Our target is a Cro/CI family transcriptional regulator from Nevskiales, or possibly one domain of it. The site is a mostly helical surface, with exposed leucines in one region and charged side chains on the neighbouring helices and loops.

Here is the target sequence: MIKSQLAIRMAERRIKIIDVVRATDIDRSTVTKLYHDKLKHLDLGALHKLCLLFGCNVEGIIRFETDEKGKGDDNA

And here is the antibody Fv we start from: VH: QVQLVQSGAEVKKPGASVKVSCKASGYTITNSMNSWVRQAPGQGLEWMGVINKSGLTDYAQKLQGRVTMTTDTSTSTAYMELRSLRSDDTAVYYCARRYVFYLDVWGQGTTVTVSS VL: DIQMTQSPSSLSASVGDRVTITCRASEDLTNYVSWYQQKPGKAPKLLIYAASNLQTGVPSRFSGSGSGTDFTLTISSLQPEDFATYYCQQGWGTITFGQGTKLEIK

Predicted starting complex, target first:
């Protein structure tokens, strides 16, 4: 499954959801859902901005993990 | 291609207001942040503030209360209004597209002269 | 409020020289620093973003380095068109520019 790493990146820098919204101009609801690992769709522009903000590759924001729980995610 | 085209030069008296326009082409103004930067003659760059796609603003502290930034999505145009002008507001005023933490596209600049 | 201190304020150099301009931040910026070139009568032009990333269309003789508080712009072999004023810029939250470095022909 694809899992969000946003909460980890934010914790490393001790910043809040509002700080990410202000820096990237990504909709607050999108950032909030991604933070809670509940986002179903993430556009590539938003992903690019997050990678720039945290100085990381795509894996630093969203990561493919072996799904040992077998839970199907609706992420297309 | 992405461009920012600003309104023409202005000459103002102290106490007046000026409103500079910045029209975006090649992208939609609501998809990015717009910053304003000014430069007094022979001086460095001074950040004035930013407006995001939802219309929320953040202004440089020294200009708080004198500056208003807006956007008009129907015309893809950003505006900066500076009120209660003084002679030290004489500068070239730039609009720029802000992408996260850097300014990647700049308008040509608008000279505003405030003469006593 | 984050202060950006550029050094030197002005620099004389010859075509072909290696030029280094430094910028020091009052706080740890990680890599939220960008560099701009401005020629007289023209708008600034982005050269480097995120401390070390070359903007599209910028010649490869320009490079950036640094992290944290100390950042450097380097021109490896100065060309006639490189005589301009250079600004560093921090972009965490508000934006702050260094005071500029005027690069002049010797």
């Amino acid at each position: 499954m694809i899992k969000s790493q946003l909460a980890i990146r934010m914790a490393e820098r001790r910043i809040k959801i509002i700080d990410v919204v202000r820096a990237t101009d990504i909709d607050r609801s999108t950032v909030t859902k991604l933070y809670h690992d509940k986002l179903k769709h993430l556009d590539l522009g938003a992903l690019h901005k997050l990678c720039l903000l945290f100085g990381c590759n795509v894996e630093g924001i969203i990561r493919f993990e072996t799904d040992e729980k077998g839970k199907g995610d609706d992420n297309a | 291609q992405v461009q920012l085209v600003q309104s023409g030069a202005e000459v103002k008296k102290p106490g007046a207001s000026v409103k500079v326009s910045c029209k975006a082409s090649g992208y939609t103004i609501t998809n990015s942040m717009n910053s304003w930067v000014r430069q007094a003659p022979g001086q460095g760059l001074e950040w004035m503030g930013v407006i995001n796609k939802s219309g929320l603003t953040d202004y440089a502290q020294k200009l708080q209360g004198r500056v208003t930034m807006t956007t008009d999505t129907s015309t893809s145009t950003a505006y900066m209004e500076l009120r209660s002008l003084r002679s030290d507001d004489t500068a070239v005023y730039y609009c720029a597209r802000r992408y996260v933490f850097y300014l990647d596209v700049w308008g040509q600049g608008t000279t505003v002269t405030v003469s006593s | 409020d984050i202060q950006m201190t550029q050094s030197p304020s002005s620099l004389s150099a010859s075509v072909g020289d290696r030029v280094t301009i430094t910028c020091r931040a009052s706080e740890d910026l990680t890599n939220y620093v960008s560099w701009y070139q401005q020629k007289p009568g023209k708008a600034p032009k982005l050269l480097i973003y995120a401390a070390s990333n070359l903007q599209t269309g910028v010649p490869s003789r320009f490079s950036g380095s640094g992290s944290g508080t100390d950042f450097t712009l380097t021109i490896s072999s100065l060309q006639p068109e490189d005589f301009a004023t250079y600004y560093c810029q921090q972009g965490w939250g508000t934006i702050t520019f260094g005071q500029g470095t005027k690069l002049e022909i010797k």

The structures and binding effects we discuss are model predictions, so experiments might tell a different story. Numbering runs sequentially along each chain, and binder residues carry a VH or VL label.

At the start, VH residues 99 to 102 and VL Tyr49 gather around target Leu52. VL Tyr32 reaches target Arg13 and Leu53, while VH Met33, Asn52 and Lys53 meet target Asp25.

## VH K53Y

There is reason to expect that VH K53Y makes binding much weaker. The lysine hydrogen-bonds with target Asp25 and forms a salt bridge with target Asp27. With tyrosine, the antibody cannot be placed reliably, so we have no new contacts to read. Plausibly this acidic loop prefers a flexible, positive side chain to a bulky ring. We keep the lysine.

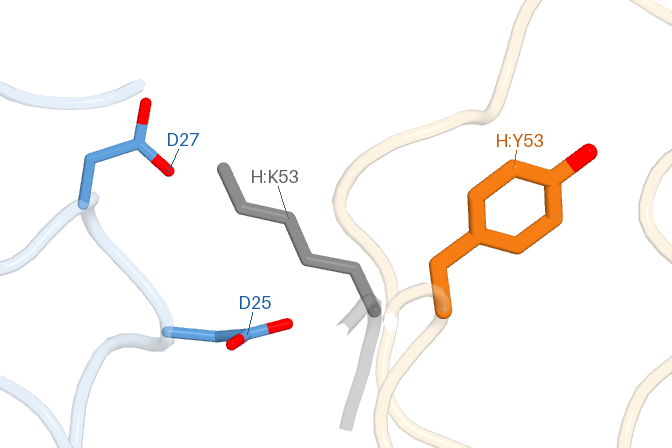
VH K53Y is laid onto the earlier design's pose, with the old side chain gray, the new one orange, and target Asp25 and Asp27 blue. The close-ups each come from a single predicted structure, whose polar contacts are dashed; only those that persist from model to model count as bonds in the text.

## VL N31D

With VL N31D, predicted binding deteriorates sharply against the running best, which is still our starting design. The asparagine has no steady contact, and the aspartate variant yields no trustworthy arrangement of the complex. A negative charge may be unwelcome here, but the contacts cannot tell us why.

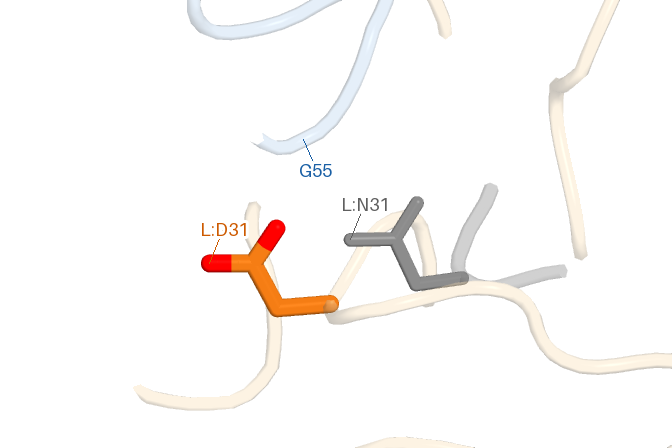
VL N31D is shown with target Gly55.

## VL N31H

Versus the running best, the VL N31H variant is predicted to be the stronger binder. Where asparagine had no lasting partner, histidine hydrogen-bonds to the backbone of target Leu52 and Gly55 and rests against Phe54 and Gly55. The end of a helix exposes backbone groups, and a polar ring seems well suited to bonding with them while covering the adjacent surface. We carry it forward.

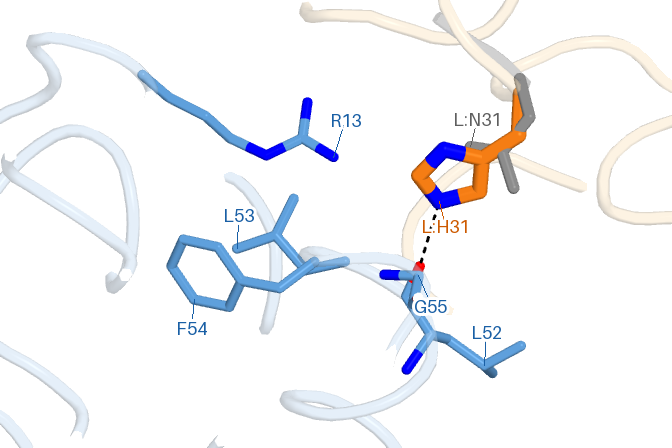
VL N31H is shown with target Arg13, Leu52, Leu53, Phe54 and Gly55.

## VH N52Y

As far as modelled binding goes, VH N52Y is beneficial. Tyrosine gives up the asparagine's hydrogen bond to target Asp25, but still lies against that residue and now reaches target Arg22. Elsewhere, VL His31 loses its bond to the target Gly55 backbone. The ring's broader packing apparently outweighs both losses, and this becomes the running best.

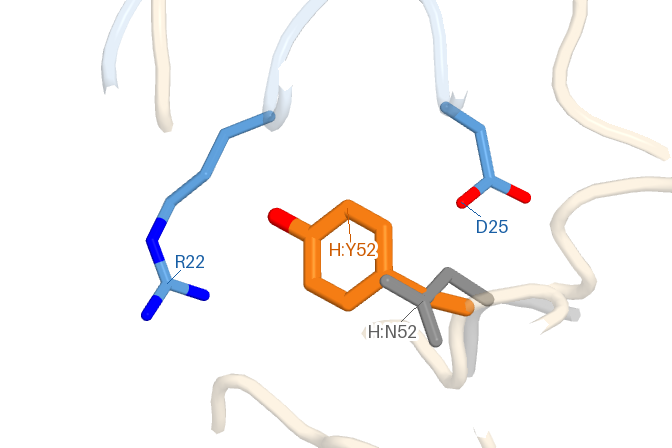
VH N52Y appears beside target Arg22 and Asp25.

## VL T30L

Set VL T30L against the running best, and the predictions come out about equivalent. In the current design the threonine hydrogen-bonds to target Arg13; leucine leans on that arginine instead, and VL His31 slips off target Gly55. This looks like an even trade, so threonine stays.

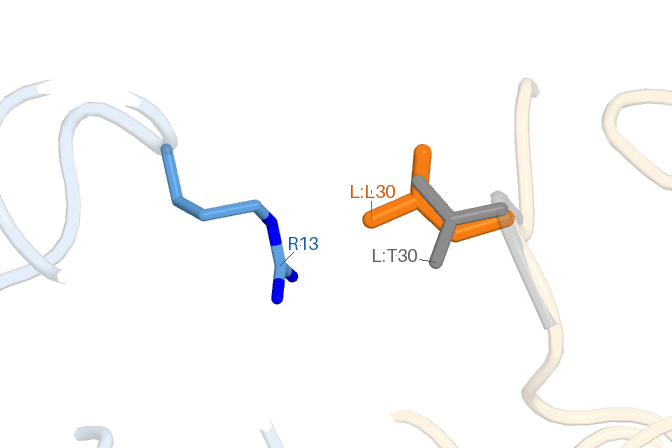
VL T30L appears beside target Arg13.

## VH Y52W/S54R

By the model's reckoning, VH Y52W/S54R binds about as well as the running best. Tryptophan preserves the packing against target Arg22 and Asp25 and adds a hydrogen bond to the Arg22 backbone. Neither serine nor arginine at VH position 54 engages the target steadily. The extra bond brings no evident gain in this pair, and we take neither substitution.

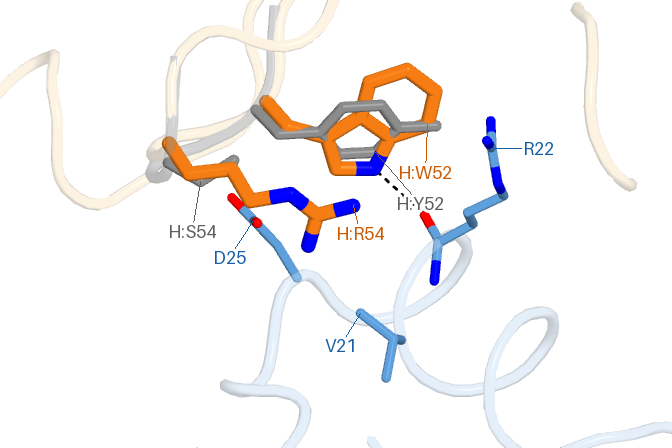
VH Y52W/S54R is shown with target Val21, Arg22 and Asp25.

## VL Y49R

We can expect VL Y49R to weaken binding. This tyrosine belongs to the framework, yet it helps cover target Leu52, and arginine finds no stable contact in its place. An aromatic face is probably a better neighbour for leucine than a charged group that prefers water. The tyrosine stays.

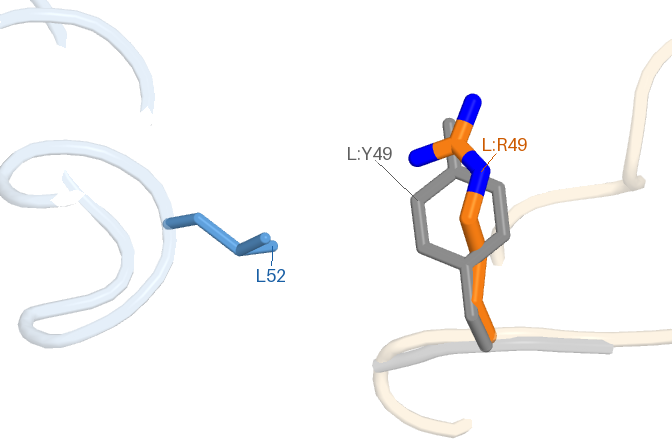
VL Y49R is shown with target Leu52.

## VH S32G/Y99S

With VH S32G/Y99S, computed binding falls far below the running best. VH Tyr99, in CDR-H3, hydrogen-bonds to target His48 and lies across His48, Lys49 and Leu52; serine only grazes Leu52. VH position 32 just brushes target Asp25 either way, and VH Val100 gains contact with target Ala23.

The missing ring is the likeliest cause, although glycine could also loosen CDR-H1, and this variant cannot separate the two. We leave both behind.

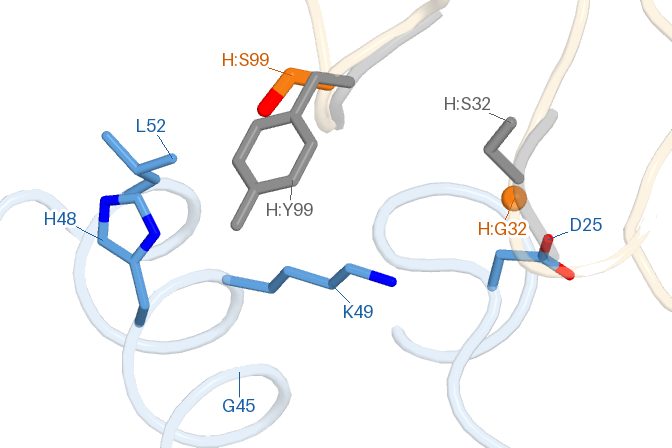
VH S32G/Y99S is shown with target Asp25, Gly45, His48, Lys49 and Leu52.

## VL Y32R

Compared with the running best, VL Y32R is predicted to be the weaker binder. The tyrosine hydrogen-bonds to target Arg13 and the Leu53 backbone, and also nestles against Leu53. Arginine loses all this and puts a positive charge near Arg13, which probably repels it.

The neighbours adjust too. VL Thr30 loses its bond to target Arg13, and VL His31 trades a backbone bond at target Leu53 for one at Gly55. VL Trp92 gains a bond to the target Asp19 backbone and contact with Ala23, apparently too little to compensate. We keep the tyrosine.

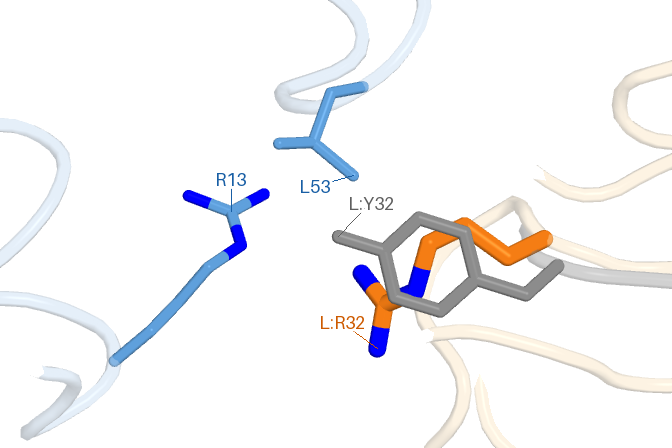
VL Y32R appears with target Arg13 and Leu53.

## VL Y32Q

For predicted binding, VL Y32Q is severely detrimental. Glutamine retains the hydrogen bond to the target Leu53 backbone but loses the packing there and the bond to target Arg13. VL His31 also loses its own bond to that backbone. Since a neutral replacement suffers too, repulsion cannot be the whole story at this position: the tyrosine's ring and reach probably matter. Again it stays.

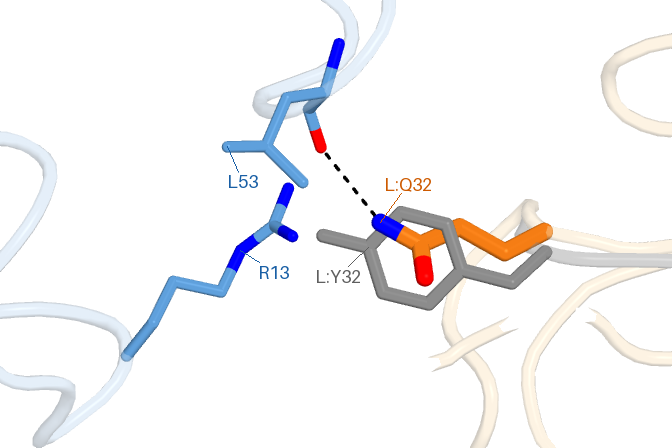
VL Y32Q appears with target Arg13 and Leu53.

## VH Y52W

Take VH Y52W alone against the running best, and the computed result is about the same. Tryptophan again covers target Arg22 and Asp25, as tyrosine does, and adds the Arg22 backbone bond, while VH Val100 picks up target Ala23. Either aromatic side chain seems to supply what this spot needs, so we stay with tyrosine.

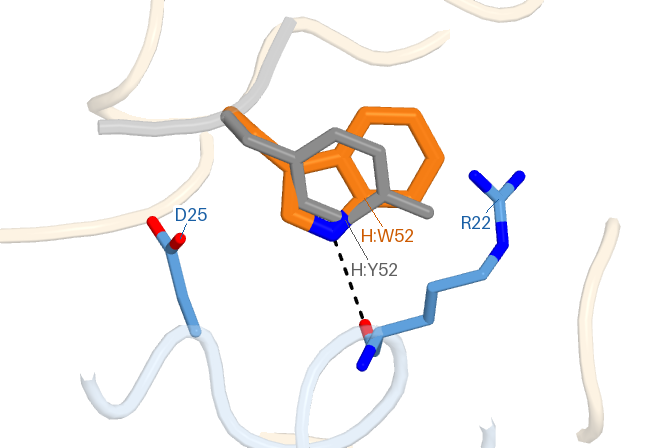
VH Y52W is shown with target Arg22 and Asp25.

## VH Y102R

The model rates VH Y102R a weaker binder than the running best. This CDR-H3 tyrosine sits against target Leu52, which arginine scarcely reaches, and VL His31 loses its packing against target Gly55. As with VL Tyr49, the leucine appears to prefer aromatic cover. We set the variant aside.

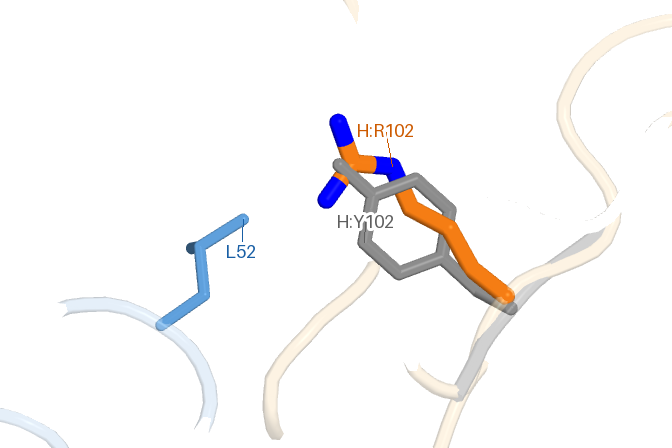
VH Y102R appears beside target Leu52.

## VH S32A

There is reason to expect that VH S32A leaves binding about where it is. Serine and alanine both only skim target Asp25, which suggests the hydroxyl contributes little. VL His31 loses contact with target Phe54 at no evident cost. We retain serine.

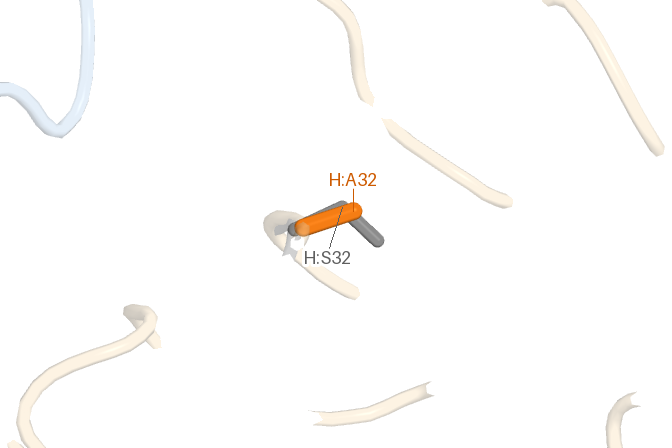
VH S32A is shown with no target residue close enough to draw.

## VH K53L

With VH K53L, predicted binding declines from the running best. Leucine keeps the main-chain hydrogen bond to target Asp25 but cannot form the salt bridge with Asp27. Both uncharged replacements have now fared worse, consistent with a useful role for the positive charge. Lysine remains.

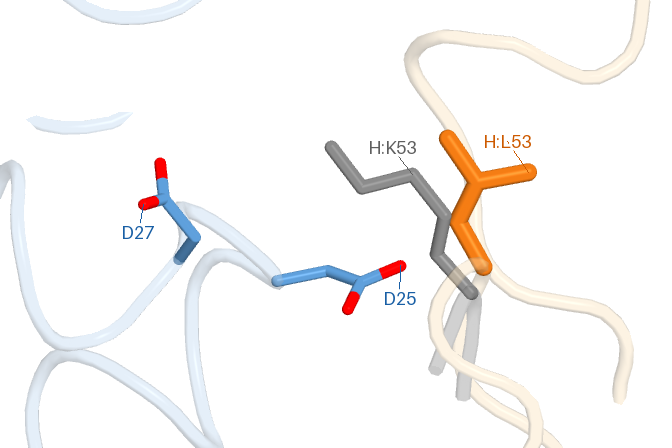
VH K53L is shown with target Asp25 and Asp27.

## VH D58E/VL I95F

Versus the running best, VH D58E/VL I95F is expected to be the stronger binder. Aspartate and glutamate both form a salt bridge with target Arg22, and neither side chain at VL position 95 holds a steady target contact.

The contact changes lie elsewhere. VH Arg98 gains a hydrogen bond to the target Arg22 backbone, and VH Val100 meets target Ala23. Meanwhile VL Thr30 loses its bond to target Arg13, and VH Lys53 comes near the like-charged target Lys49. The loops may settle differently, but we cannot credit either substitution alone. We carry both forward.

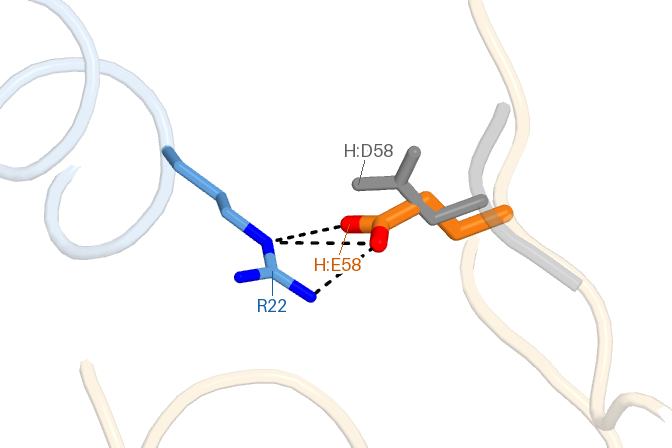
VH D58E is shown with target Arg22.

## What this target wants

The best design overall combines VH N52Y/D58E with VL N31H/I95F. It is predicted to bind far better than the start, and its interface is modelled with confidence.

Here is its sequence: VH: QVQLVQSGAEVKKPGASVKVSCKASGYTITNSMNSWVRQAPGQGLEWMGVIYKSGLTEYAQKLQGRVTMTTDTSTSTAYMELRSLRSDDTAVYYCARRYVFYLDVWGQGTTVTVSS VL: DIQMTQSPSSLSASVGDRVTITCRASEDLTHYVSWYQQKPGKAPKLLIYAASNLQTGVPSRFSGSGSGTDFTLTISSLQPEDFATYYCQQGWGTFTFGQGTKLEIK

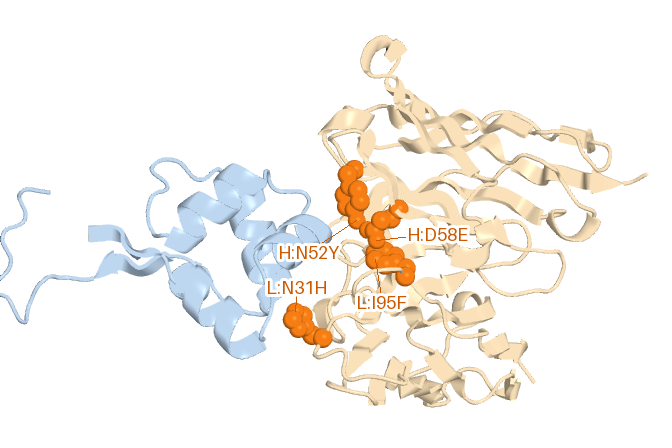
The whole final complex shows the target in pale blue, the binder in pale orange, and side chains that differ from the start as orange spheres.

The predictions favor aromatic and nonpolar cover around target Leu52 and Leu53, supplied by VH Tyr99, Val100, Phe101 and Tyr102 and by VL Tyr32 and Tyr49. Rings that also hydrogen-bond seem especially suitable: VH Tyr99 at target His48, VL Tyr32 at target Arg13, and VL His31 at the helix end.

Around target Arg22 and Asp25, they favor tyrosine or tryptophan at VH 52, and glutamate at VH 58 when paired with phenylalanine at VL 95. Lysine is preferred at VH 53, though its salt bridge with target Asp27 is absent from the final model, so the reason is uncertain. VL 30, VH 32 and VH 54 show some tolerance for change.

The predictions argue against aspartate at VL 31, against tyrosine or leucine at VH 53, and against trading the tyrosines around the leucine patch for charged or smaller polar side chains.